# A Nanobody on the RelE Toxin: Reading an Interface Round by Round

## The starting interface

The target is RelE, an addiction module toxin from Eubacteriales. RelE toxins are best known for cutting messenger RNA on the ribosome.

Target sequence: MLEYNVHYDPDEMDELNDLSPFNLKKDLKNISENERQLIAEEIANELIKGIHRPPNTIVRYWARLRNAAWVKIKTMDVGRDTGKSNGYRCVILADTINNHAFLLHVYRHGHGEDMDIDRKSENKLKKLVEEYSNSLSKK

The binder is a nanobody, a single antibody domain that meets its target mainly through three loops, CDR1, CDR2 and CDR3. Residues are numbered sequentially along each chain.

Starting design: QVQLQESGGGLVQAGGSLRLSCAASGNTLSTYIVGWYRQAPGKEREFVAGIIGSYTNYADSVKGRFTISRDNAKNTVYLQMNSLKPEDTAVYYCAALDVSRATRYWGQGTQVTVSS

Modelled complex:
């Protein structure tokens, strides 16, 4: 069974997070370390399930390339640190060759959350994932 | 394992230009995410510019003035700094992330001083 190594500490992955249109440090400001670990575990579990299955209501693929994918995952965060039933939405760059998952953005749904990422940010993320995937094909 | 060596820092008057180089040895940078960071005395390190392949991003404070580029034949990443201001004074660091191993490497830094 392949397991994903989920990277969610922005201080360890500055070079990647600084290319993203998001601010992961800001996203995580009010999310406890315990909550971050639970989110990371759910991301790992869903990536293994989702990568071998069609997209579903929990895992959605915006781009799936030869070596990488850009993925949104809905996590369940019911009754953990906040006592709330709402989960998180996590935007992830998944390295399907080396089994790394890099958390780029995390947020909760609010009113009108069907469109969580604007088109400009979406286009930047697609280009970032494309260049990431291409870099893994080079020797 | 990669080793990074910055060069090109120095003293320059406001409005001037410098080009920083980050030369790599031990491995090719073509599969790395490379970033320039800077730290002024008494301040925290901040992002300046980053590159992977042909994709680039910049801190708002330098956008339009600085350009990051890559020369794969020389295994070197550059930071062209134009229209320099005294607030650009800092030690500039090159950092590289080996995405396949999620492992990060830093250079030793190069001093840039912008005088009015």
């Amino acid at each position: 069974m392949l397991e994903y190594n989920v990277h969610y500490d922005p201080d360890e992955m500055d070079e990647l997070n600084d290319l993203s249109p998001f601010n992961l440090k800001k996203d995580l400001k009010n999310i406890s370390e315990n909550e971050r670990q639970l989110i990371a575990e759910e991301i790992a579990n869903e990536l293994i399930k989702g990568i071998h299955r069609p997209p579903n209501t929990i895992v959605r693929y915006w781009a799936r390339l030869r070596n990488a994918a850009w993925v949104k995952i809905k996590t369940m965060d019911v009754g953990r640190d906040t006592g709330k039933s709402n989960g998180y939405r996590c935007v992830i760059l998944a390295d399907t060759i080396n089994n790394h998952a890099f958390l780029l953005h995390v947020y909760r749904h609010g009113h009108g959350e069907d469109m969580d990422i604007d088109r400009k940010s979406e286009n930047k993320l697609k280009k970032l994932v494309e260049e990431y995937s291409n870099s893994l094909s080079k020797k | 394992q990669v080793q990074l060596q910055e060069s090109g820092g120095g003293l320059v008057q406001a409005g001037g230009s410098l080009r920083l180089s980050c030369a790599a040895s031990g491995n090719t940078l073509s599969t790395y995410i490379v970033g320039w960071y800077r730290q002024a005395p008494g301040k925290e390190r901040e992002f300046v510019a980053g590159i992977i392949g042909s994709y680039t991003n910049y801190a708002d404070s330098v956008k339009g003035r600085f350009t990051i580029s890559r020369d794969n034949a020389k295994n070197t990443v550059y930071l062209q700094m134009n229209s320099l201001k005294p607030e650009d004074t800092a030690v500039y660091y090159c950092a590289a992330l080996d995405v396949s191993r999620a492992t990060r490497y830093w250079g030793q830094g190069t001093q840039v001083t912008v005088s009015s």

Every structure and every outcome below is computed by a prediction model; no assay has measured any of them.

The nanobody sits mainly on two helical stretches of RelE. One runs through D11, E12, D14, E15, L16, D18 and L19 and is strongly acidic, with a few greasy side chains. The other includes K124, K127, L128, E131, Y132 and S135. CDR2 bridges the two: I52 lies against L19, E131 and Y132, while Y55 covers L19, K124, K127, L128 and E131. In CDR1, I33 nestles among E15, L16 and L19. In CDR3, L97 meets M13 and E15, V99 meets Y132, and R104 forms salt bridges with D14 and E15. From the framework, Y37 hydrogen-bonds to D18 and to the backbone of D14 and E15.

Each round changes the parent, the best design so far, and is compared with it.

## CDR2 across the two helices

Round 1 makes one substitution in CDR2, Y55E. Predicted call: it reduces binding. In the parent, Y55 spreads over five target residues and its side chain hydrogen-bonds to the backbone of L19. E55 keeps only K127 and E131. A likely reason is that a small charged side chain cannot replace the broad aromatic surface of tyrosine. The parent is unchanged.

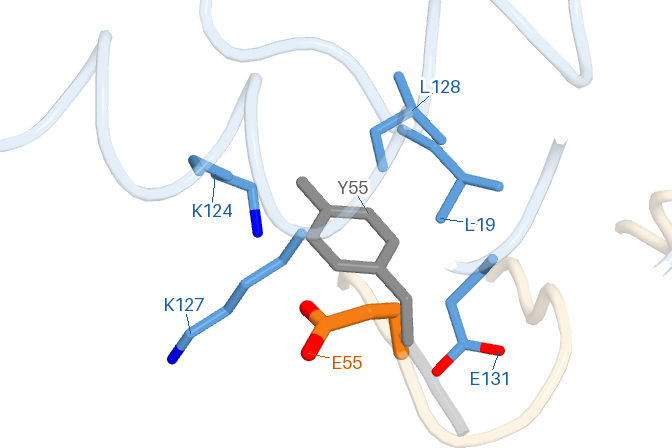
Y55E in close-up, with the old side chain in gray, the new one in orange and target residues L19, K124, K127, L128 and E131 in blue. Only one of the repeated predictions is pictured each time, with dashes for its possible hydrogen bonds; the discussion ignores those that don't recur across predictions.

Round 2 combines I52F/G53H in CDR2 with R104K in CDR3. With these built in, the target is predicted to find the nanobody a looser partner. F52 gives up L19 and reaches S135, while H53 settles against E131 and S135, where G53 made little contact. K104 keeps its salt bridge with E15 but loses the one with D14, and Y55 no longer touches K124 or E131. Losing a charge pair may contribute, but the three substitutions cannot be separated. The parent stays.

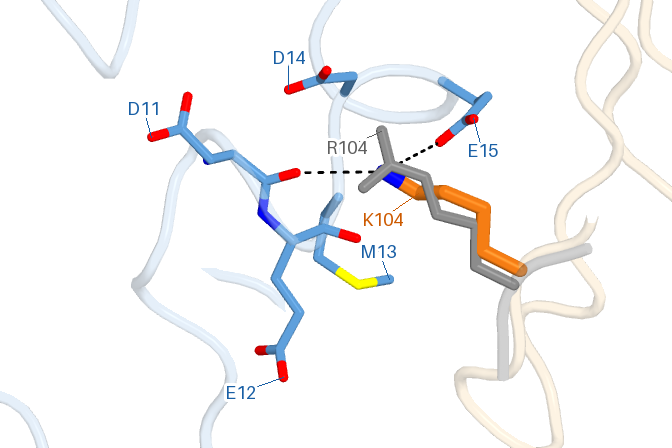
R104K in close-up, with target residues D11, E12, M13, D14 and E15.

Round 3 pairs G53L with Y55A. Predicted binding deteriorates sharply. L53 gains contacts with E131, N134, S135 and K138, yet A55 keeps only K127 and E131 from the wide footprint of Y55. The new leucine contacts evidently do not compensate in the prediction. The loss of the aromatic ring is a plausible cause, in keeping with Y55E, although G53L was not tested alone. The parent stays.

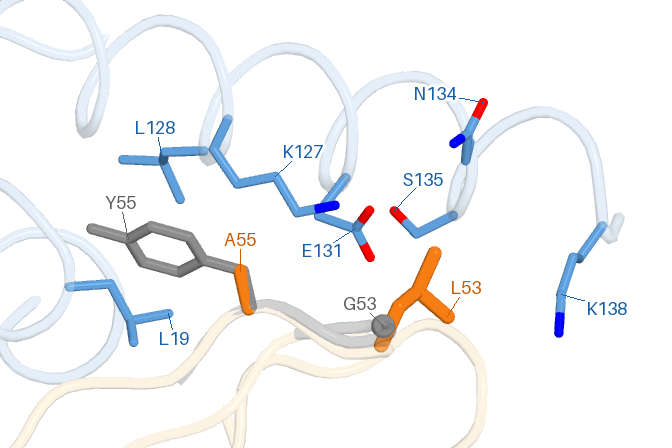
G53L and Y55A in close-up, with target residues L19, K127, L128, E131, N134, S135 and K138.

## CDR1 and the center of the interface

Round 4 makes a small substitution at the tip of CDR1, T31S. Predicted call: it does nothing to binding. T31 only grazes S135 and K138, and S31 only grazes S135. Removing one methyl group from a side chain with so little contact probably changes little. The parent is kept.

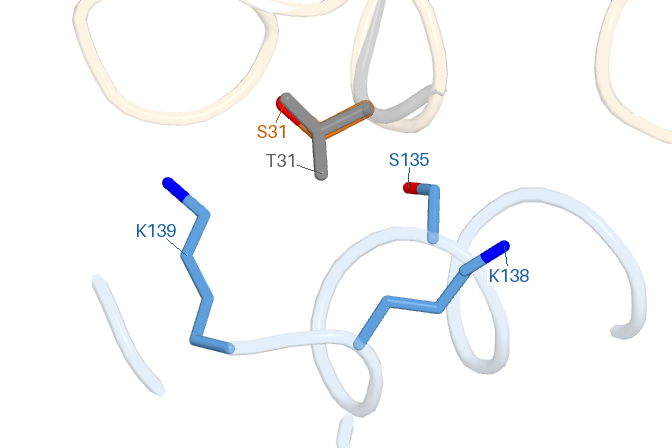
T31S in close-up, with target residues S135, K138 and K139.

Round 5 joins G50P in CDR2 to A102S in CDR3. Engineered together, they are predicted to make the nanobody a looser partner for the target. The contacts alone would not suggest this: P50 gains E15, D18 and L19, and S102 gains a hydrogen bond to H7. Against that, I33 loses L19, and Y37 exchanges its hydrogen bonds to the backbone of D14 and E15 for bonds to their side chains. Proline is rigid and may disturb the loop, but neither substitution is isolated. The parent remains.

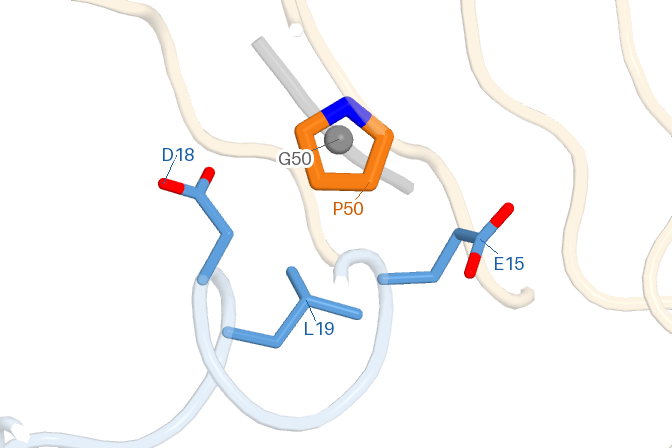
G50P in close-up, with target residues E15, D18 and L19.

Round 6 changes three positions: T28A/I33L in CDR1 and N57D in CDR2. Predicted binding deteriorates severely, and the model no longer settles on a trustworthy arrangement, so the new contacts cannot be read. In the parent, T28 has no lasting contact, I33 fills the space among E15, L16 and L19, and the N57 side chain hydrogen-bonds to the backbone of D18. Aspartate at 57 would put a negative charge near acidic D18, which may hurt, but I33L could matter as well. The parent stays.

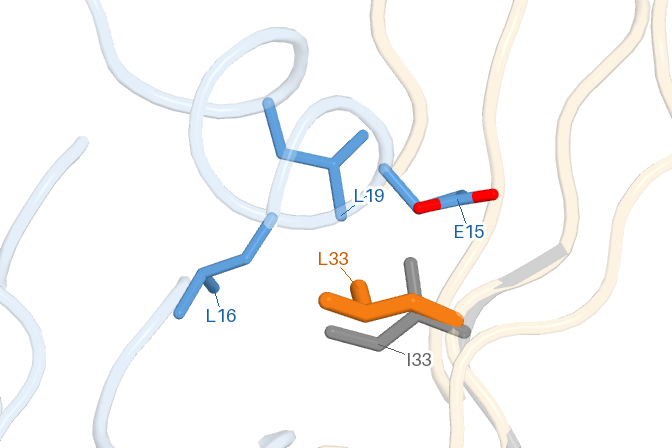
I33L in close-up, with the variant laid onto the earlier design's pose beside target residues E15, L16 and L19.

Round 7 combines G53S in CDR2 with L97E in CDR3. Predicted call: it strongly reduces binding. Again the model offers no dependable placement. The parent's L97 rests on M13 and E15, whereas G53 has only slight contact with E131. A glutamate at 97 would exchange a greasy side chain for a negative charge beside E15, a likely source of repulsion, though G53S is present too. The parent is unchanged.

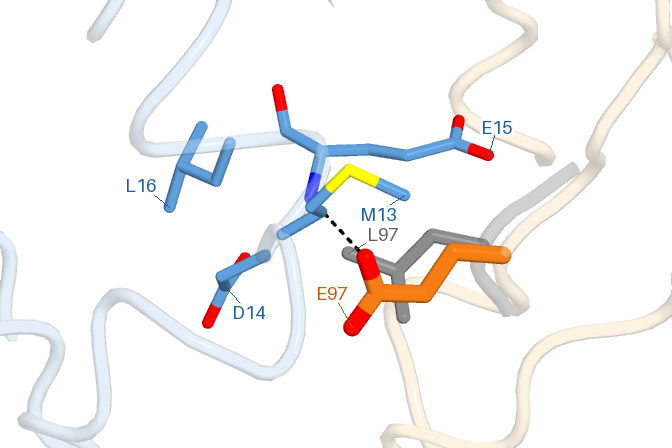
L97E in close-up, with target residues M13, D14, E15 and L16.

Round 8 returns to the tip of CDR1 with T31A. The target is predicted to find this version an unchanged partner. A31 brushes S135 and K139, much as T31 brushes S135 and K138. Like T31S, this suggests that the threonine side chain contributes little here. The parent still carries T31.

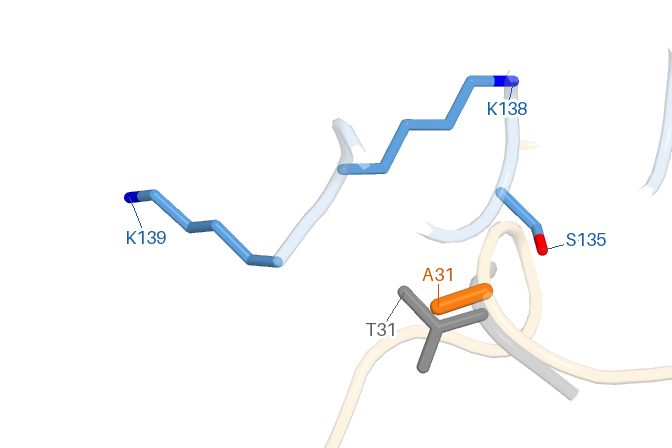
T31A in close-up, with target residues S135, K138 and K139.

## The hydrophobic side of CDR3

Round 9 makes a single substitution, L97F. Predicted binding improves, and L97F is carried forward. F97 keeps M13 and E15 and also reaches F102 on the target, which the binder's A102 now touches as well. Y37 loses its contacts with D14 and its hydrogen bond to the backbone of E15, so the gain comes despite a cost elsewhere. The larger aromatic side chain probably helps by covering more of the greasy surface around M13 and F102.

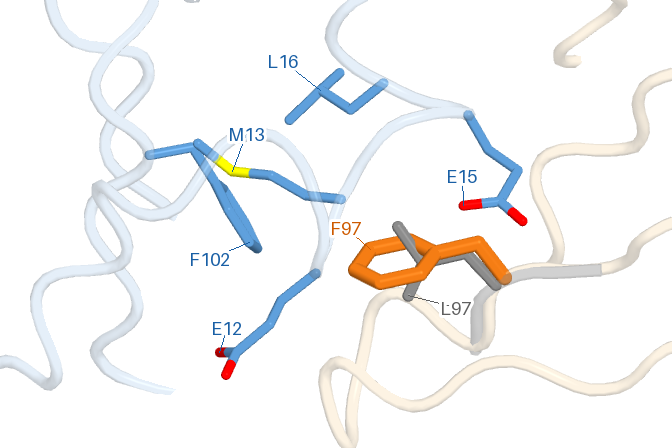
L97F in close-up, with target residues E12, M13, E15, L16 and F102.

Round 10 adds T31S in CDR1 to V99I/R101T in CDR3. Predicted call: it enhances binding, and all three join the parent. I99 keeps Y132, adds S135 and L136, and makes a backbone hydrogen bond to Y132. T101, like R101 before it, only skims H100. Isoleucine's extra bulk may account for part of the gain. T31S made no difference alone in the earlier parent, so V99I and R101T are the likelier contributors, but they are not separated.

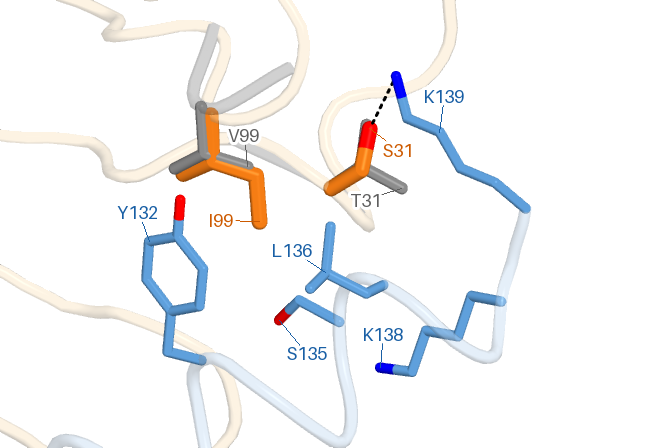
V99I and T31S in close-up, with target residues Y132, S135, L136, K138 and K139.

Round 11 places two acids in CDR1, S30D/S31D, and changes CDR3 with F97Y. With all three, the target is predicted to find the nanobody a looser partner. D31 does gain contact with K138, but Y97 loses F102 while keeping M13 and E15. The backbone hydrogen bonds from I99 to Y132 and from S100 to H100 also disappear. Tyrosine's polar hydroxyl may suit the greasy neighborhood of F102 less well than phenylalanine does, though the acids may share the blame. The parent keeps S30, S31 and F97.

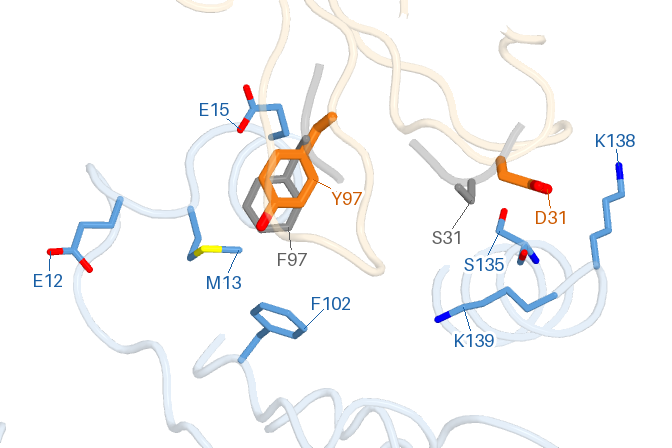
F97Y and S31D in close-up, with target residues E12, M13, E15, F102, S135, K138 and K139.

## The rim of CDR1 and CDR2

Round 12 substitutes T28S in CDR1. Predicted binding remains comparable. Neither side chain has a lasting contact with the target, so so small a change has little to act on. The parent stays.

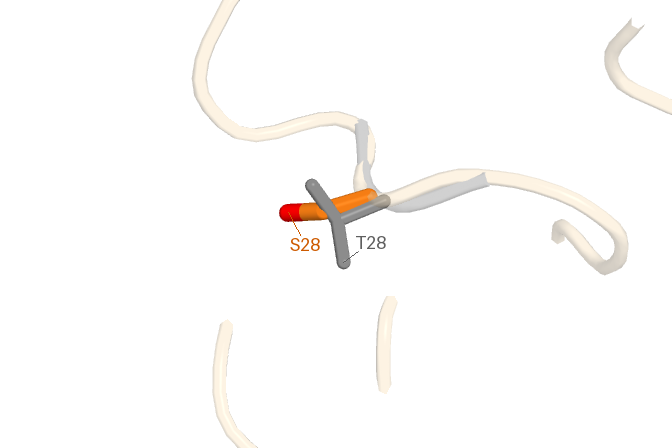
T28S in close-up, with no target residue near enough to be drawn.

Round 13 pairs S30G in CDR1 with S54E in CDR2. Predicted call: it does nothing to binding. S54 hydrogen-bonds to E131 through both its backbone and its side chain. E54 keeps the backbone bond but puts a like charge near E131, and I99 loses its backbone bond to Y132. These changes look unfavorable, and the contacts do not explain why the prediction holds steady. The parent stays.

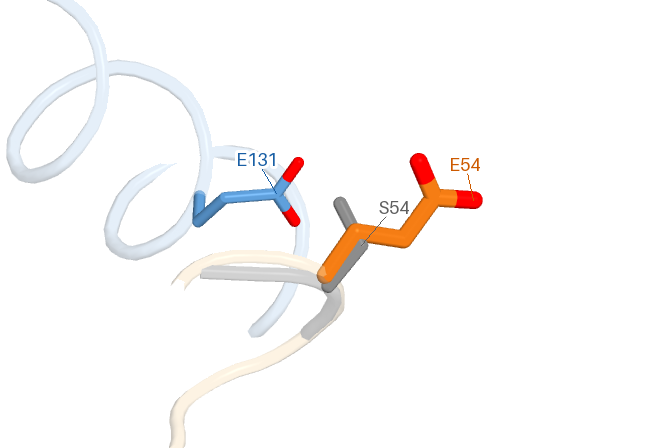
S54E in close-up, with target residue E131.

Round 14 makes two neighboring substitutions in CDR2, S54A/Y55F. The target is predicted to find the result an unchanged partner. A54 retains the backbone hydrogen bond to E131 without the side-chain one. F55 loses the hydrogen bond to the backbone of L19 but still covers L19, K127, L128 and E131, and regains K124. The aromatic ring thus appears to matter more than the hydroxyl at 55. The parent keeps S54 and Y55.

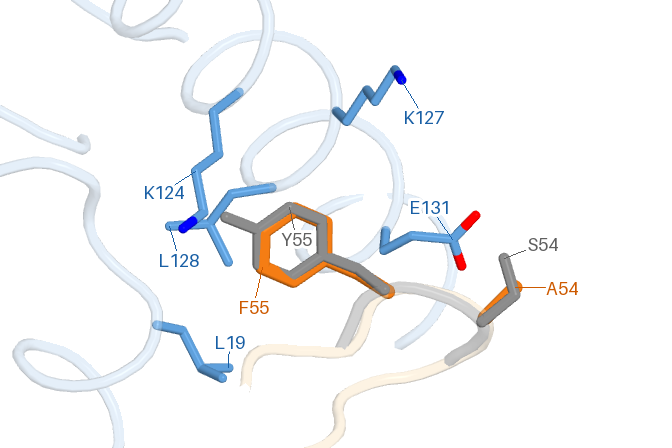
Y55F and S54A in close-up, with target residues L19, K124, K127, L128 and E131.

## The outer part of CDR3

Round 15 introduces two arginines in CDR3, S100R/T103R. Predicted binding improves, and both are carried forward. The contacts do not show why: R100 keeps the backbone hydrogen bond to H100 that S100 made, R103 has no lasting contact, and R104 even loses its packing against E15. The credit belongs to the pair, with the cause left open.

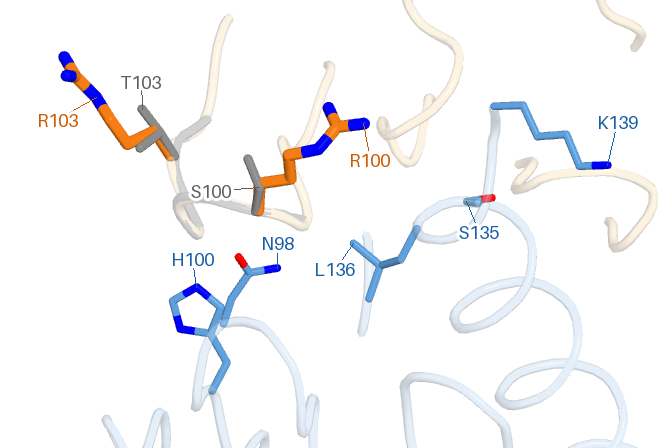
S100R and T103R in close-up, with target residues N98, H100, S135, L136 and K139.

Round 16 combines G53Y/N57F in CDR2 with R104K in CDR3. Predicted call: it greatly reduces binding. Y53 gains E131, N134 and K138, and K104 keeps salt bridges with both D14 and E15. F57, however, loses the hydrogen bond to the backbone of D18, and Y55 loses L19 entirely. Phenylalanine's side chain cannot make the hydrogen bond that asparagine's did, a probable part of the loss, but no substitution is isolated. The parent stands.

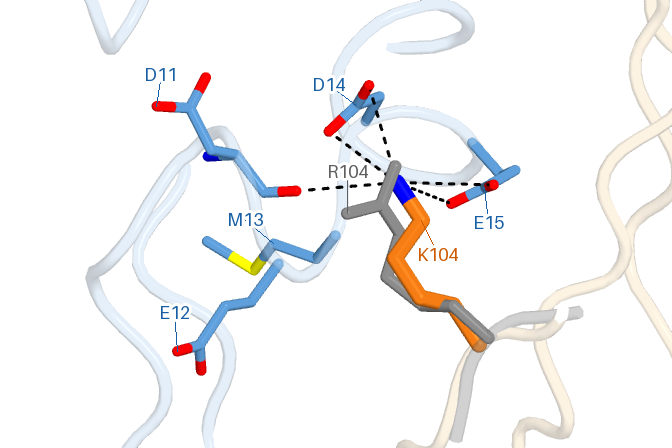
R104K in close-up, with target residues D11, E12, M13, D14 and E15.

## The final design and its lessons

The best design is the parent from round 15, carrying T31S, L97F, V99I, S100R, R101T and T103R. It is predicted to bind far better than the starting design.

Final design: QVQLQESGGGLVQAGGSLRLSCAASGNTLSSYIVGWYRQAPGKEREFVAGIIGSYTNYADSVKGRFTISRDNAKNTVYLQMNSLKPEDTAVYYCAAFDIRTARRYWGQGTQVTVSS

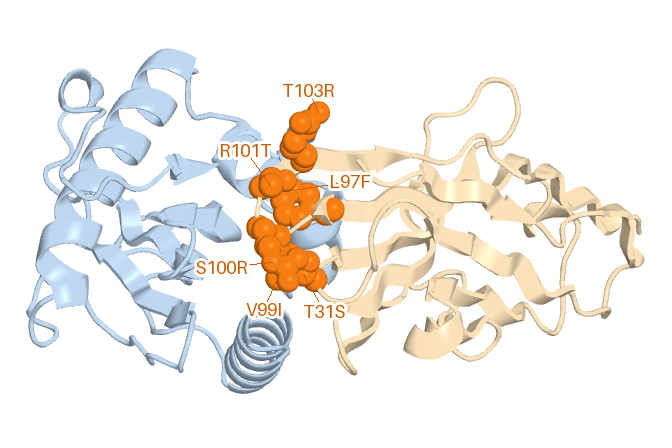
The whole final complex, with the target in pale blue, the binder in pale orange and the side chains that differ from the start as orange spheres.

The predictions favor a binder that lays greasy and aromatic side chains across the two helices and answers the acidic one with hydrogen bonds and positive charge. Position 55 wants an aromatic ring: phenylalanine is tolerated alongside S54A, while glutamate alone is worse. Position 97 wants phenylalanine, which reaches M13 and F102; glutamate and tyrosine there appear only in losing combinations. At 99, isoleucine is favored over valine, though it arrived with R101T.

Other lessons are less certain. I33, I52 and N57 make central contacts, and every combination that changed them fared worse, so they are best kept. N57 seems to need a side chain that can hydrogen-bond to the backbone of D18 without adding negative charge. R104 faces D11, E12, D14 and E15, where a positive charge makes sense; lysine appears in two losing combinations but was never tested alone. Every combination that replaced G53 also lost, even when the new side chain gained contacts. Arginines at 100 and 103 are favored as a pair, for reasons the contacts do not reveal.

The rim is more forgiving. Small side chains at 31 are interchangeable, T28S is neutral, and position 54 tolerates change in the combinations tried. The main things to avoid are trading away the aromatic surface at 55, placing negative charge against the acidic helix, and counting new contacts as gains without asking what they displace.